A lone tryptophan, set in a helix beside a phenylalanine, marks the site explored here on a DUF2158 domain-containing protein from Snodgrassella. The binder is a nanobody of 121 residues. All structures and outcomes are computed, with effects on binding inferred from how the modelled complexes score rather than from measurement.

The target sequence, possibly one domain of the protein, is: MNYPNGDEIRAGDILGLEGGMTGLVLCSFDSKDYLPEFDYEFWIDTCKTGIMVDTDVAGLIHYSEPNSNFKLLKRKSKNSLNTSVF

The starting nanobody is: QVQLQESGGGLVQPGGSLRLSCAASGRNFRYAAMSWFRQAPGKEREFVATAGGSGGRTFYADSVQGRFTVSRDNAKNTVYLQMNSLKPEDTAVYYCAISAISAQSGPIAYWGQGTQVTVSS

Predicted structure:
Amino acid sequence: MNYPNGDEIRAGDILGLEGGMTGLVLCSFDSKDYLPEFDYEFWIDTCKTGIMVDTDVAGLIHYSEPNSNFKLLKRKSKNSLNTSVF
Amino acid sequence: QVQLQESGGGLVQPGGSLRLSCAASGRNFRYAAMSWFRQAPGKEREFVATAGGSGGRTFYADSVQGRFTVSRDNAKNTVYLQMNSLKPEDTAVYYCAISAISAQSGPIAYWGQGTQVTVSS
């Protein structure tokens, strides 16, 4: 799943959503990319594809389809930091 | 699979209070929302309250706002529902759930076995 500009959404992204809501991307099911302590094996059978987002006001939201409101607010650079930071 | 065990139900007089507990076992639910639903005889199951994952944010149905309080203890993997100012219409089986929202399909939930709450004089 991608942002409107075509960039891939990754676990650990802080994402802007409609109405000023924000969220932490816990998992991309499409790429099997997920944060430590996210229970991928529990959620994959129900969710199948897309992303799981821990939102600031609505709890966990699963998006199976791209949303034109998705905006990358923050990402750690892979080129400048080792993965142990996350 | 996840096992959710509710406790704390019982018989209480109108205006009284009860505290329900729901322990999750077998998995770490640090990020998952834990929710309460209820079902009265002959009615559809309805949402009551949610304790959000990492932020601890809470949400309530209008019918319980101001009377019920949801909380969680992440060290014990347990969610609580404090029910105050209970009314006969709160009589139901109360279910704990691990829940999320599908933006495309609506609510997702994994259910506990339920605990009976009866509010009667």

Numbering runs sequentially along each chain, without an antibody scheme. The nanobody's CDR1 loop lies by the target's Glu37, Asp39 and Phe42, and CDR2 by its Asp54 and Asp56. CDR3 covers the target's Trp43 and pairs, backbone to backbone, with the strand carrying Leu60 and His62. Each round makes replacements in the baseline, the best nanobody so far.

What does p.Ala103Val do in CDR3? Computed binding stays about level, and the baseline stands. Like alanine, valine makes a backbone hydrogen bond with the target's His62 and rests against its Tyr63. The binder's Ser102 gains contact with His62, without evident benefit. The position seems to tolerate a little more bulk, perhaps because its hydrogen bonding needs only the main chain.

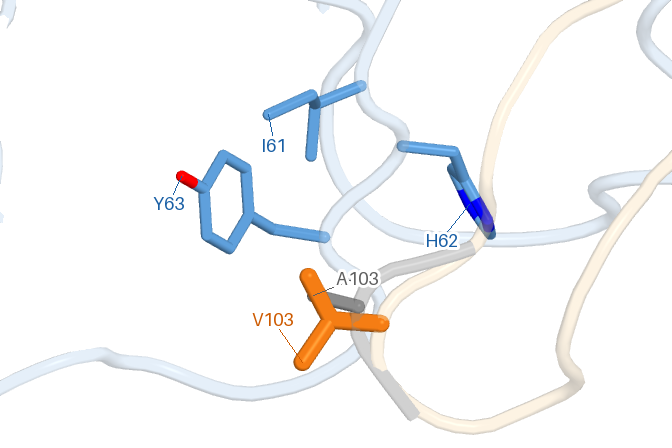
The p.Ala103Val replacement beside the target's Ile61, His62 and Tyr63, with the old side chain gray, the new one orange and target residues blue. Only one of the repeated predictions is pictured each time, with dashes for its possible hydrogen bonds; a bond that most other predictions lack is treated as absent in the text.

How does p.Gln104Asp, one step along the loop, fare? It scores below the baseline and is dropped. Glutamine hydrogen-bonds to the target's Ser64 and lies against both Ser64 and Glu65. Aspartate keeps the hydrogen bonding but loses the packing, and it brings a negative charge close to Glu65. Repulsion and shorter reach are the likely costs.

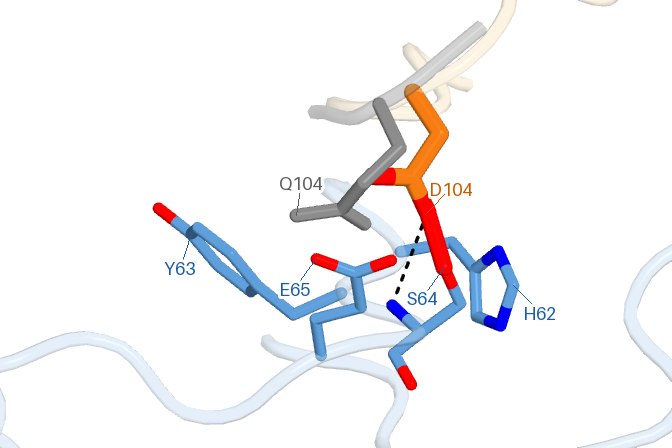
The p.Gln104Asp replacement with the target's Tyr63, Ser64 and Glu65.

What comes of p.Arg27Tyr/p.Ser102Gln, in CDR1 and CDR3? The pair is predicted to strengthen binding, and both enter the baseline. Tyr27 gives up arginine's salt bridge with the target's Asp39, but still lies against Asp39 and Phe42 and adds a hydrogen bond to Trp43. Gln102 rests on the target's His62 and hydrogen-bonds to it, where serine only grazed it. Elsewhere, the binder's Ile98 gains contact with the target's Phe42 while Phe29 loses it. An aromatic ring and a longer polar side chain both look well suited, but the credit cannot be divided.

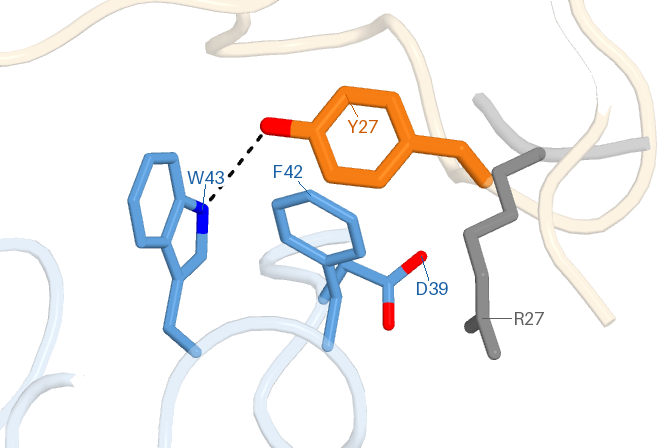
The p.Arg27Tyr replacement with the target's Asp39, Phe42 and Trp43.

Next door in CDR1, what is the effect of p.Asn28Arg? Computed binding goes up, and Arg28 is carried forward. Asparagine lies against the target's Glu37 and hydrogen-bonds to its backbone. Arginine gives up that bond but stretches along both Glu37 and Asp39, keeping its own backbone bond to Asp39. Length, perhaps helped by positive charge, appears to suit this acidic loop, even though the binder's Arg30 loses its salt bridge with Glu37.

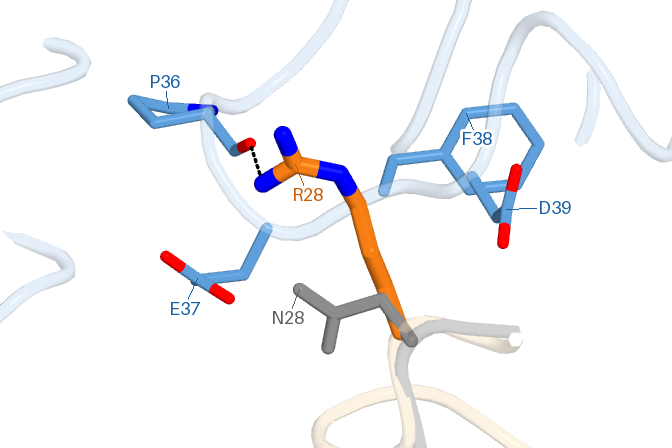
The p.Asn28Arg replacement along the target loop from Pro36 to Asp39.

Where does p.Tyr27Asp lead? The modelled interface deteriorates sharply, so tyrosine stays. Aspartate loses the ring's contacts with the target's Asp39, Phe42 and Trp43, and merely brushes Glu37. New salt bridges from the binder's Arg28 and Arg30 do not compensate. A short, negative side chain probably leaves the aromatic patch uncovered while sitting poorly among the target's acids.

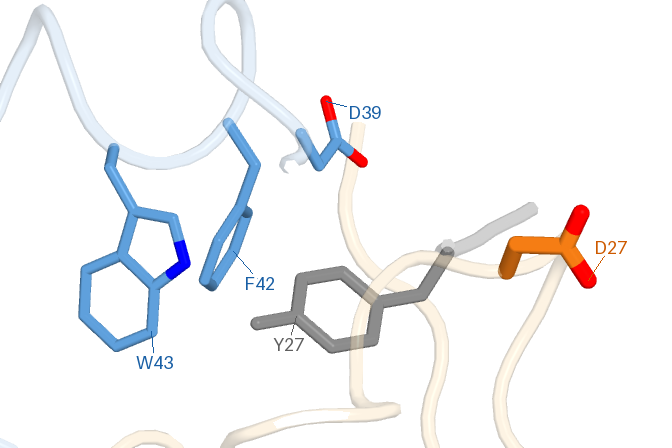
The p.Tyr27Asp replacement with the target's Asp39, Phe42 and Trp43.

And p.Tyr31Arg, further along CDR1? It is predicted to weaken binding greatly and is discarded. Tyrosine nestles against the target's Leu26, Leu35 and Glu37. Arginine instead forms a salt bridge with the target's Asp54 and hydrogen bonds to the backbone of Thr55 and Leu60. The whole pose shifts, and the binder's Tyr27 comes away from the aromatic patch. The ring at 31 seems to anchor CDR1 on the leucines in a way the new polar contacts cannot.

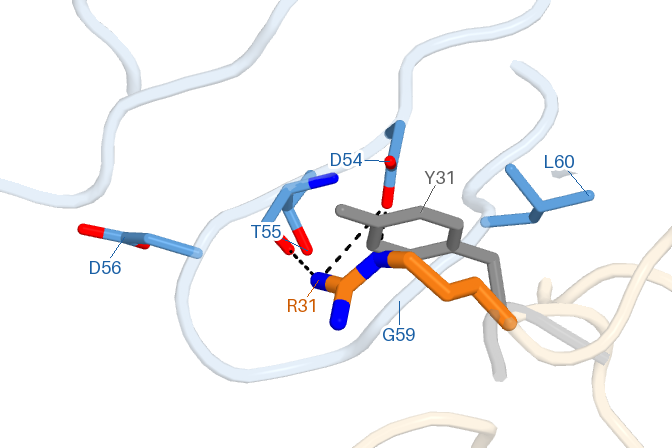
The p.Tyr31Arg replacement, with the old binder laid onto the new pose, near the target's Asp54, Thr55 and Leu60.

What happens with p.Arg57Leu/p.Ile101Glu, in CDR2 and CDR3? The design scores far below the baseline, and neither is kept. Arg57 ordinarily lies against the target's Asp56 and hydrogen-bonds to its backbone, while Ile101 pairs with the backbone of the target's Leu60 and His62. The variant cannot be docked with confidence, so its contacts are unknown. Removing a positive charge and adding a negative one may be unfavorable on this acidic target, but either replacement could be responsible.

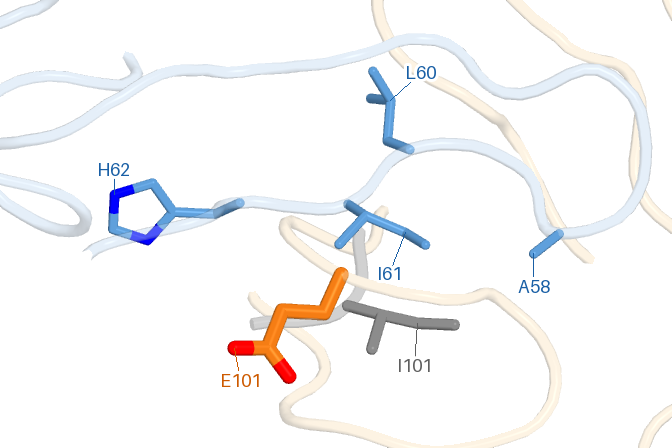
The p.Ile101Glu replacement with the target's Ala58, Leu60, Ile61 and His62.

How does p.Arg28Thr compare in CDR1? It is inferior by the score, and arginine remains. Threonine keeps the backbone bond to the target's Asp39 and the contact with Glu37, but no longer lies along Asp39. The binder's Arg30 regains its salt bridge with Glu37, while Ile108 slips off the target's Trp43. Like asparagine, threonine may be too short to span the acidic loop.

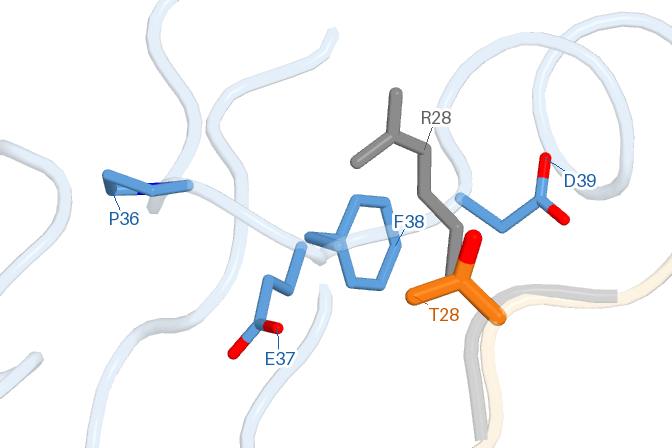
The p.Arg28Thr replacement with the target's Glu37, Phe38 and Asp39.

What does p.Ser99Thr bring to CDR3? The modelled interface improves, and Thr99 joins the baseline. Both serine and threonine make only glancing contact with the target's Trp43 and Leu60, so the contacts do not explain the gain. The branched side chain might steady the loop, though that is conjecture.

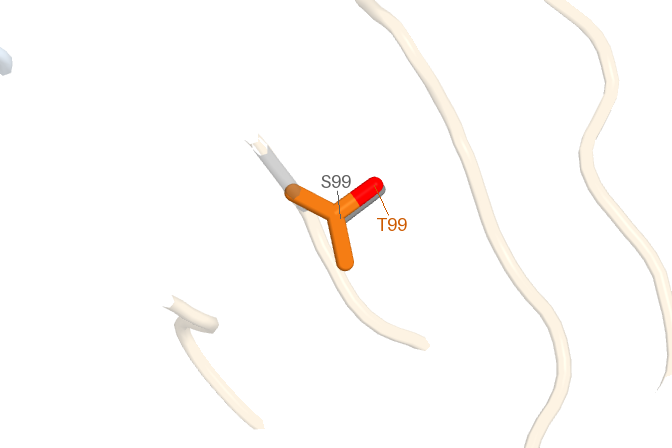
The p.Ser99Thr replacement, with no target residue close enough to be drawn.

What is the result of p.Arg57Lys/p.Ile101Asn? Computed binding goes down, and the pair is set aside. Lysine retains the positive charge and the contact with the target's Asp56, but loses arginine's hydrogen bond to that residue's backbone. Asn101 preserves the main-chain pairing with the target's Leu60 and His62. The cost could lie in the missing bond or in losing isoleucine, whose branched shape favors an extended strand. This round cannot separate them.

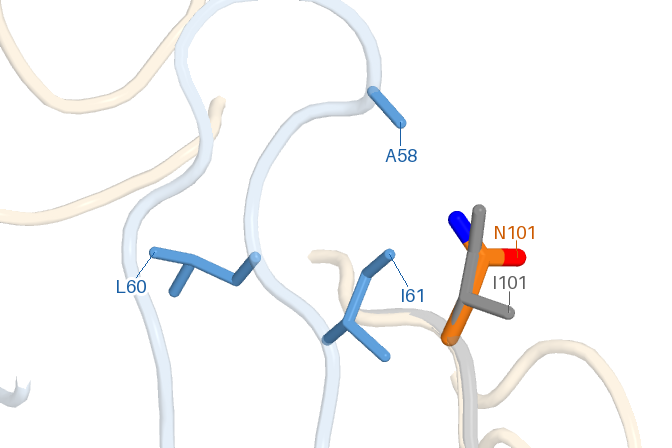
The p.Ile101Asn replacement with the target's Ala58, Leu60 and Ile61.

How does p.Arg28Gln/p.Gly55Gln, in CDR1 and CDR2, turn out? Predicted binding is essentially unchanged, as is the baseline. In the current baseline, Arg28 also makes a salt bridge with the target's Glu37 and a hydrogen bond to the backbone of Pro36. Glutamine loses these but still spans Glu37 and Asp39, and the binder's Arg30 takes over the salt bridge. Gln55 hydrogen-bonds to the backbone of the target's Asp54, whereas glycine only skims Phe86. Reach may matter more than charge at 28, although a gain at 55 could be masking a loss.

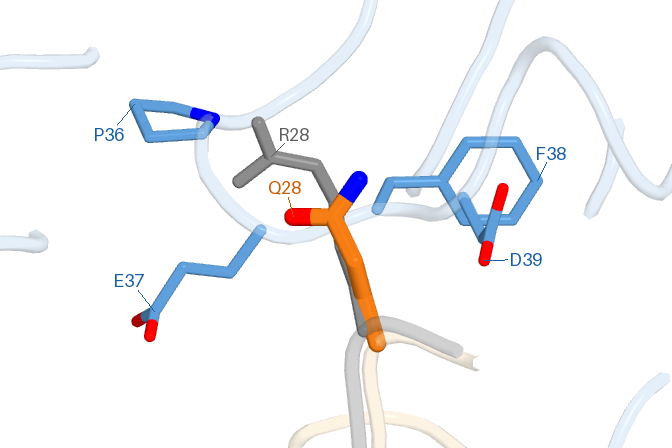
The p.Arg28Gln replacement along the target loop from Pro36 to Asp39.

What follows from p.Ala100Phe in CDR3? It is far inferior by the score, so alanine is retained. Alanine's methyl group tucks among the target's Trp43, Met52 and Leu60. Phenylalanine touches Trp43, Leu60 and His62 but misses Met52. Around it, the binder's Ile98, Gln102 and Ile108 lose packing against the target's Phe42, His62 and Trp43, respectively. The hollow is hydrophobic but apparently too small for a ring, which seems to push the loop out of place.

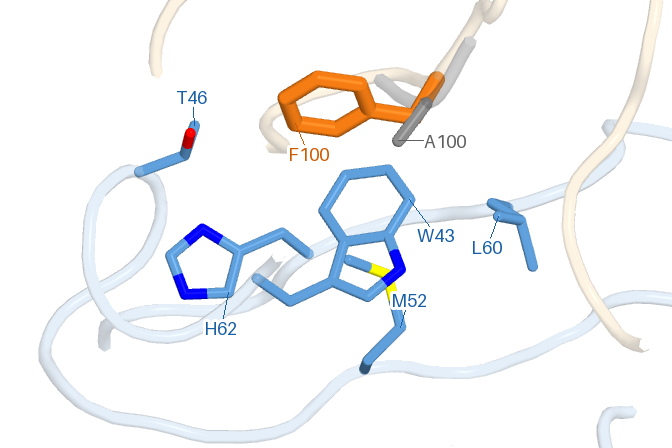
The p.Ala100Phe replacement among the target's Trp43, Met52, Leu60 and His62.

In CDR2, what does p.Gly53Leu do? Computed binding drops steeply, and the replacement is not adopted. Glycine only just reaches the target's Asp54 and Phe86, while leucine presses on Asp54. The binder's Ser54 then loses its backbone bond to that aspartate, and its Arg57 and Phe59 lift off the target's Asp56 and Val57. A side chain here probably crowds the loop or blocks a shape that glycine allows.

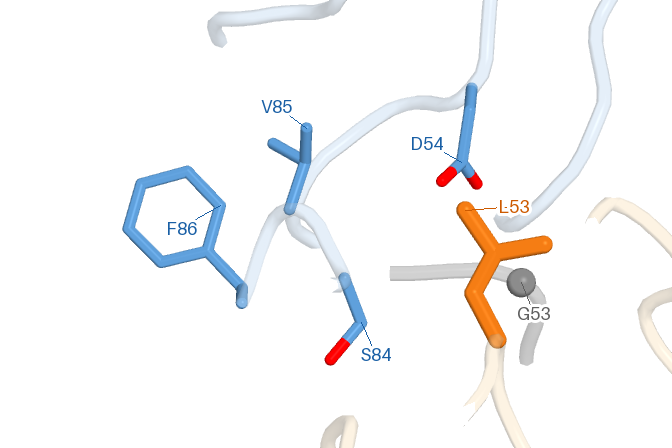
The p.Gly53Leu replacement with the target's Asp54, Ser84, Val85 and Phe86.

And p.Gly53Gln, at the same position? This scores below the baseline, though by less than leucine, and glycine stays. Glutamine touches the target's Asp54 and hydrogen-bonds to it, but the binder's Ser54 loses its own bonds there, and Arg57 again leaves the target's Asp56. Polarity may soften the penalty, yet both variants suggest there is little room.

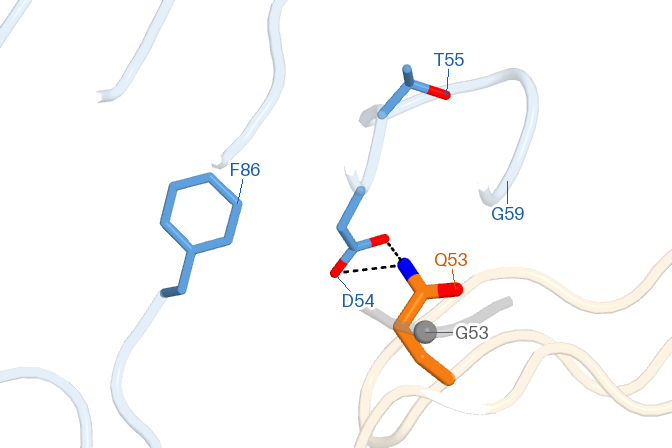
The p.Gly53Gln replacement with the target's Asp54, Thr55 and Phe86.

How does the design respond to p.Tyr27Thr/p.Gln102Tyr? The modelled interface deteriorates badly, and both are rejected. Thr27 hydrogen-bonds to the target's Asp39 but leaves Phe42 and Trp43. Tyr102 lies against the target's Cys47 and His62, trading glutamine's hydrogen bond to His62 for one to Thr46. The binder's Ala100 also loses contact with the target's Met52. Losing the ring at 27 fits the earlier aspartate result, but the extra bulk at 102 may share the blame.

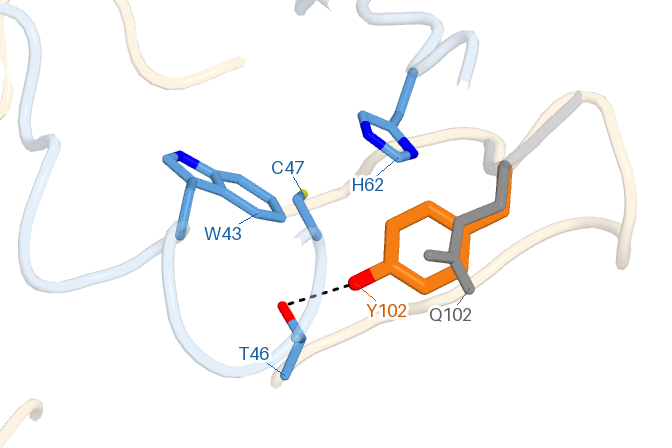
The p.Gln102Tyr replacement with the target's Trp43, Thr46, Cys47 and His62.

What about p.Gly26Leu/p.Ser54Arg, in CDR1 and CDR2? The pair is predicted to weaken binding and is left out. Leu26, like glycine, hardly meets the target's Asp39. The binder's Ser54 hydrogen-bonds to the target's Asp54, whereas arginine, despite its complementary charge, abandons that partner and rests on the target's Leu24. The binder's Ala100 and Ile108 lose some packing too. The lost bonds are a plausible cause, though leucine's role is not isolated.

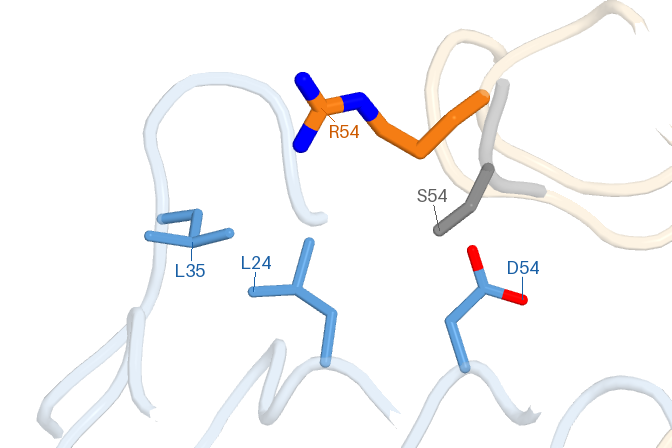
The p.Ser54Arg replacement, with the old binder laid onto the new pose, near the target's Leu24, Leu35 and Asp54.

The best design overall carries p.Arg27Tyr/p.Asn28Arg/p.Ser99Thr/p.Ser102Gln. It scores far above the starting nanobody, and its interface is predicted with confidence.

Its sequence is: QVQLQESGGGLVQPGGSLRLSCAASGYRFRYAAMSWFRQAPGKEREFVATAGGSGGRTFYADSVQGRFTVSRDNAKNTVYLQMNSLKPEDTAVYYCAITAIQAQSGPIAYWGQGTQVTVSS

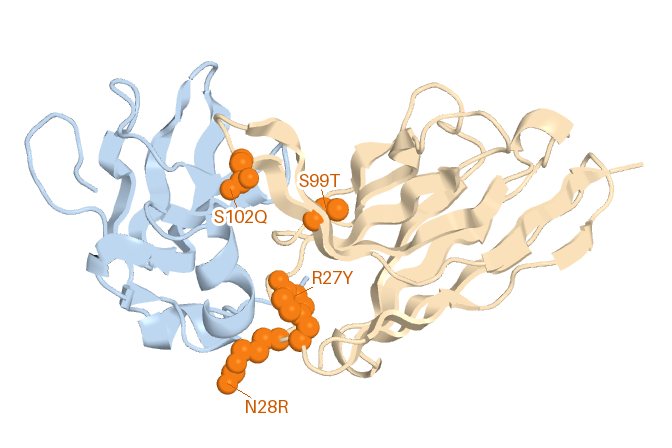
The whole final complex, with the target pale blue, the binder pale orange and the side chains that differ from the start as orange spheres.

What, then, does this target want from a binder? The predictions favor covering its Phe42 and Trp43 with aromatic and hydrophobic side chains, supplied by the binder's Tyr27, Ile98, Ile108 and Tyr110, although only position 27 was varied. They also favor Tyr31 against the target's leucines, and a long side chain at binder position 28, preferably arginine, across the target's Glu37 and Asp39.

In CDR3, the preferred design has threonine at 99, a small alanine at 100 and glutamine at 102, with the backbone of 101 and 103 paired to the target's strand. In CDR2, it keeps Gly53, which appears to let Ser54 and Arg57 reach the target's Asp54 and Asp56. Ile101, Gln102, Ser54 and Arg57 were tested only in paired replacements, so their individual worth is less certain.

The models argue against aspartate at binder positions 27 and 104, bulk at 53 and 100, and trading the ring at 31 for a charge. A new salt bridge is a poor guide here, since several appear in designs that lose packing and score below the baseline.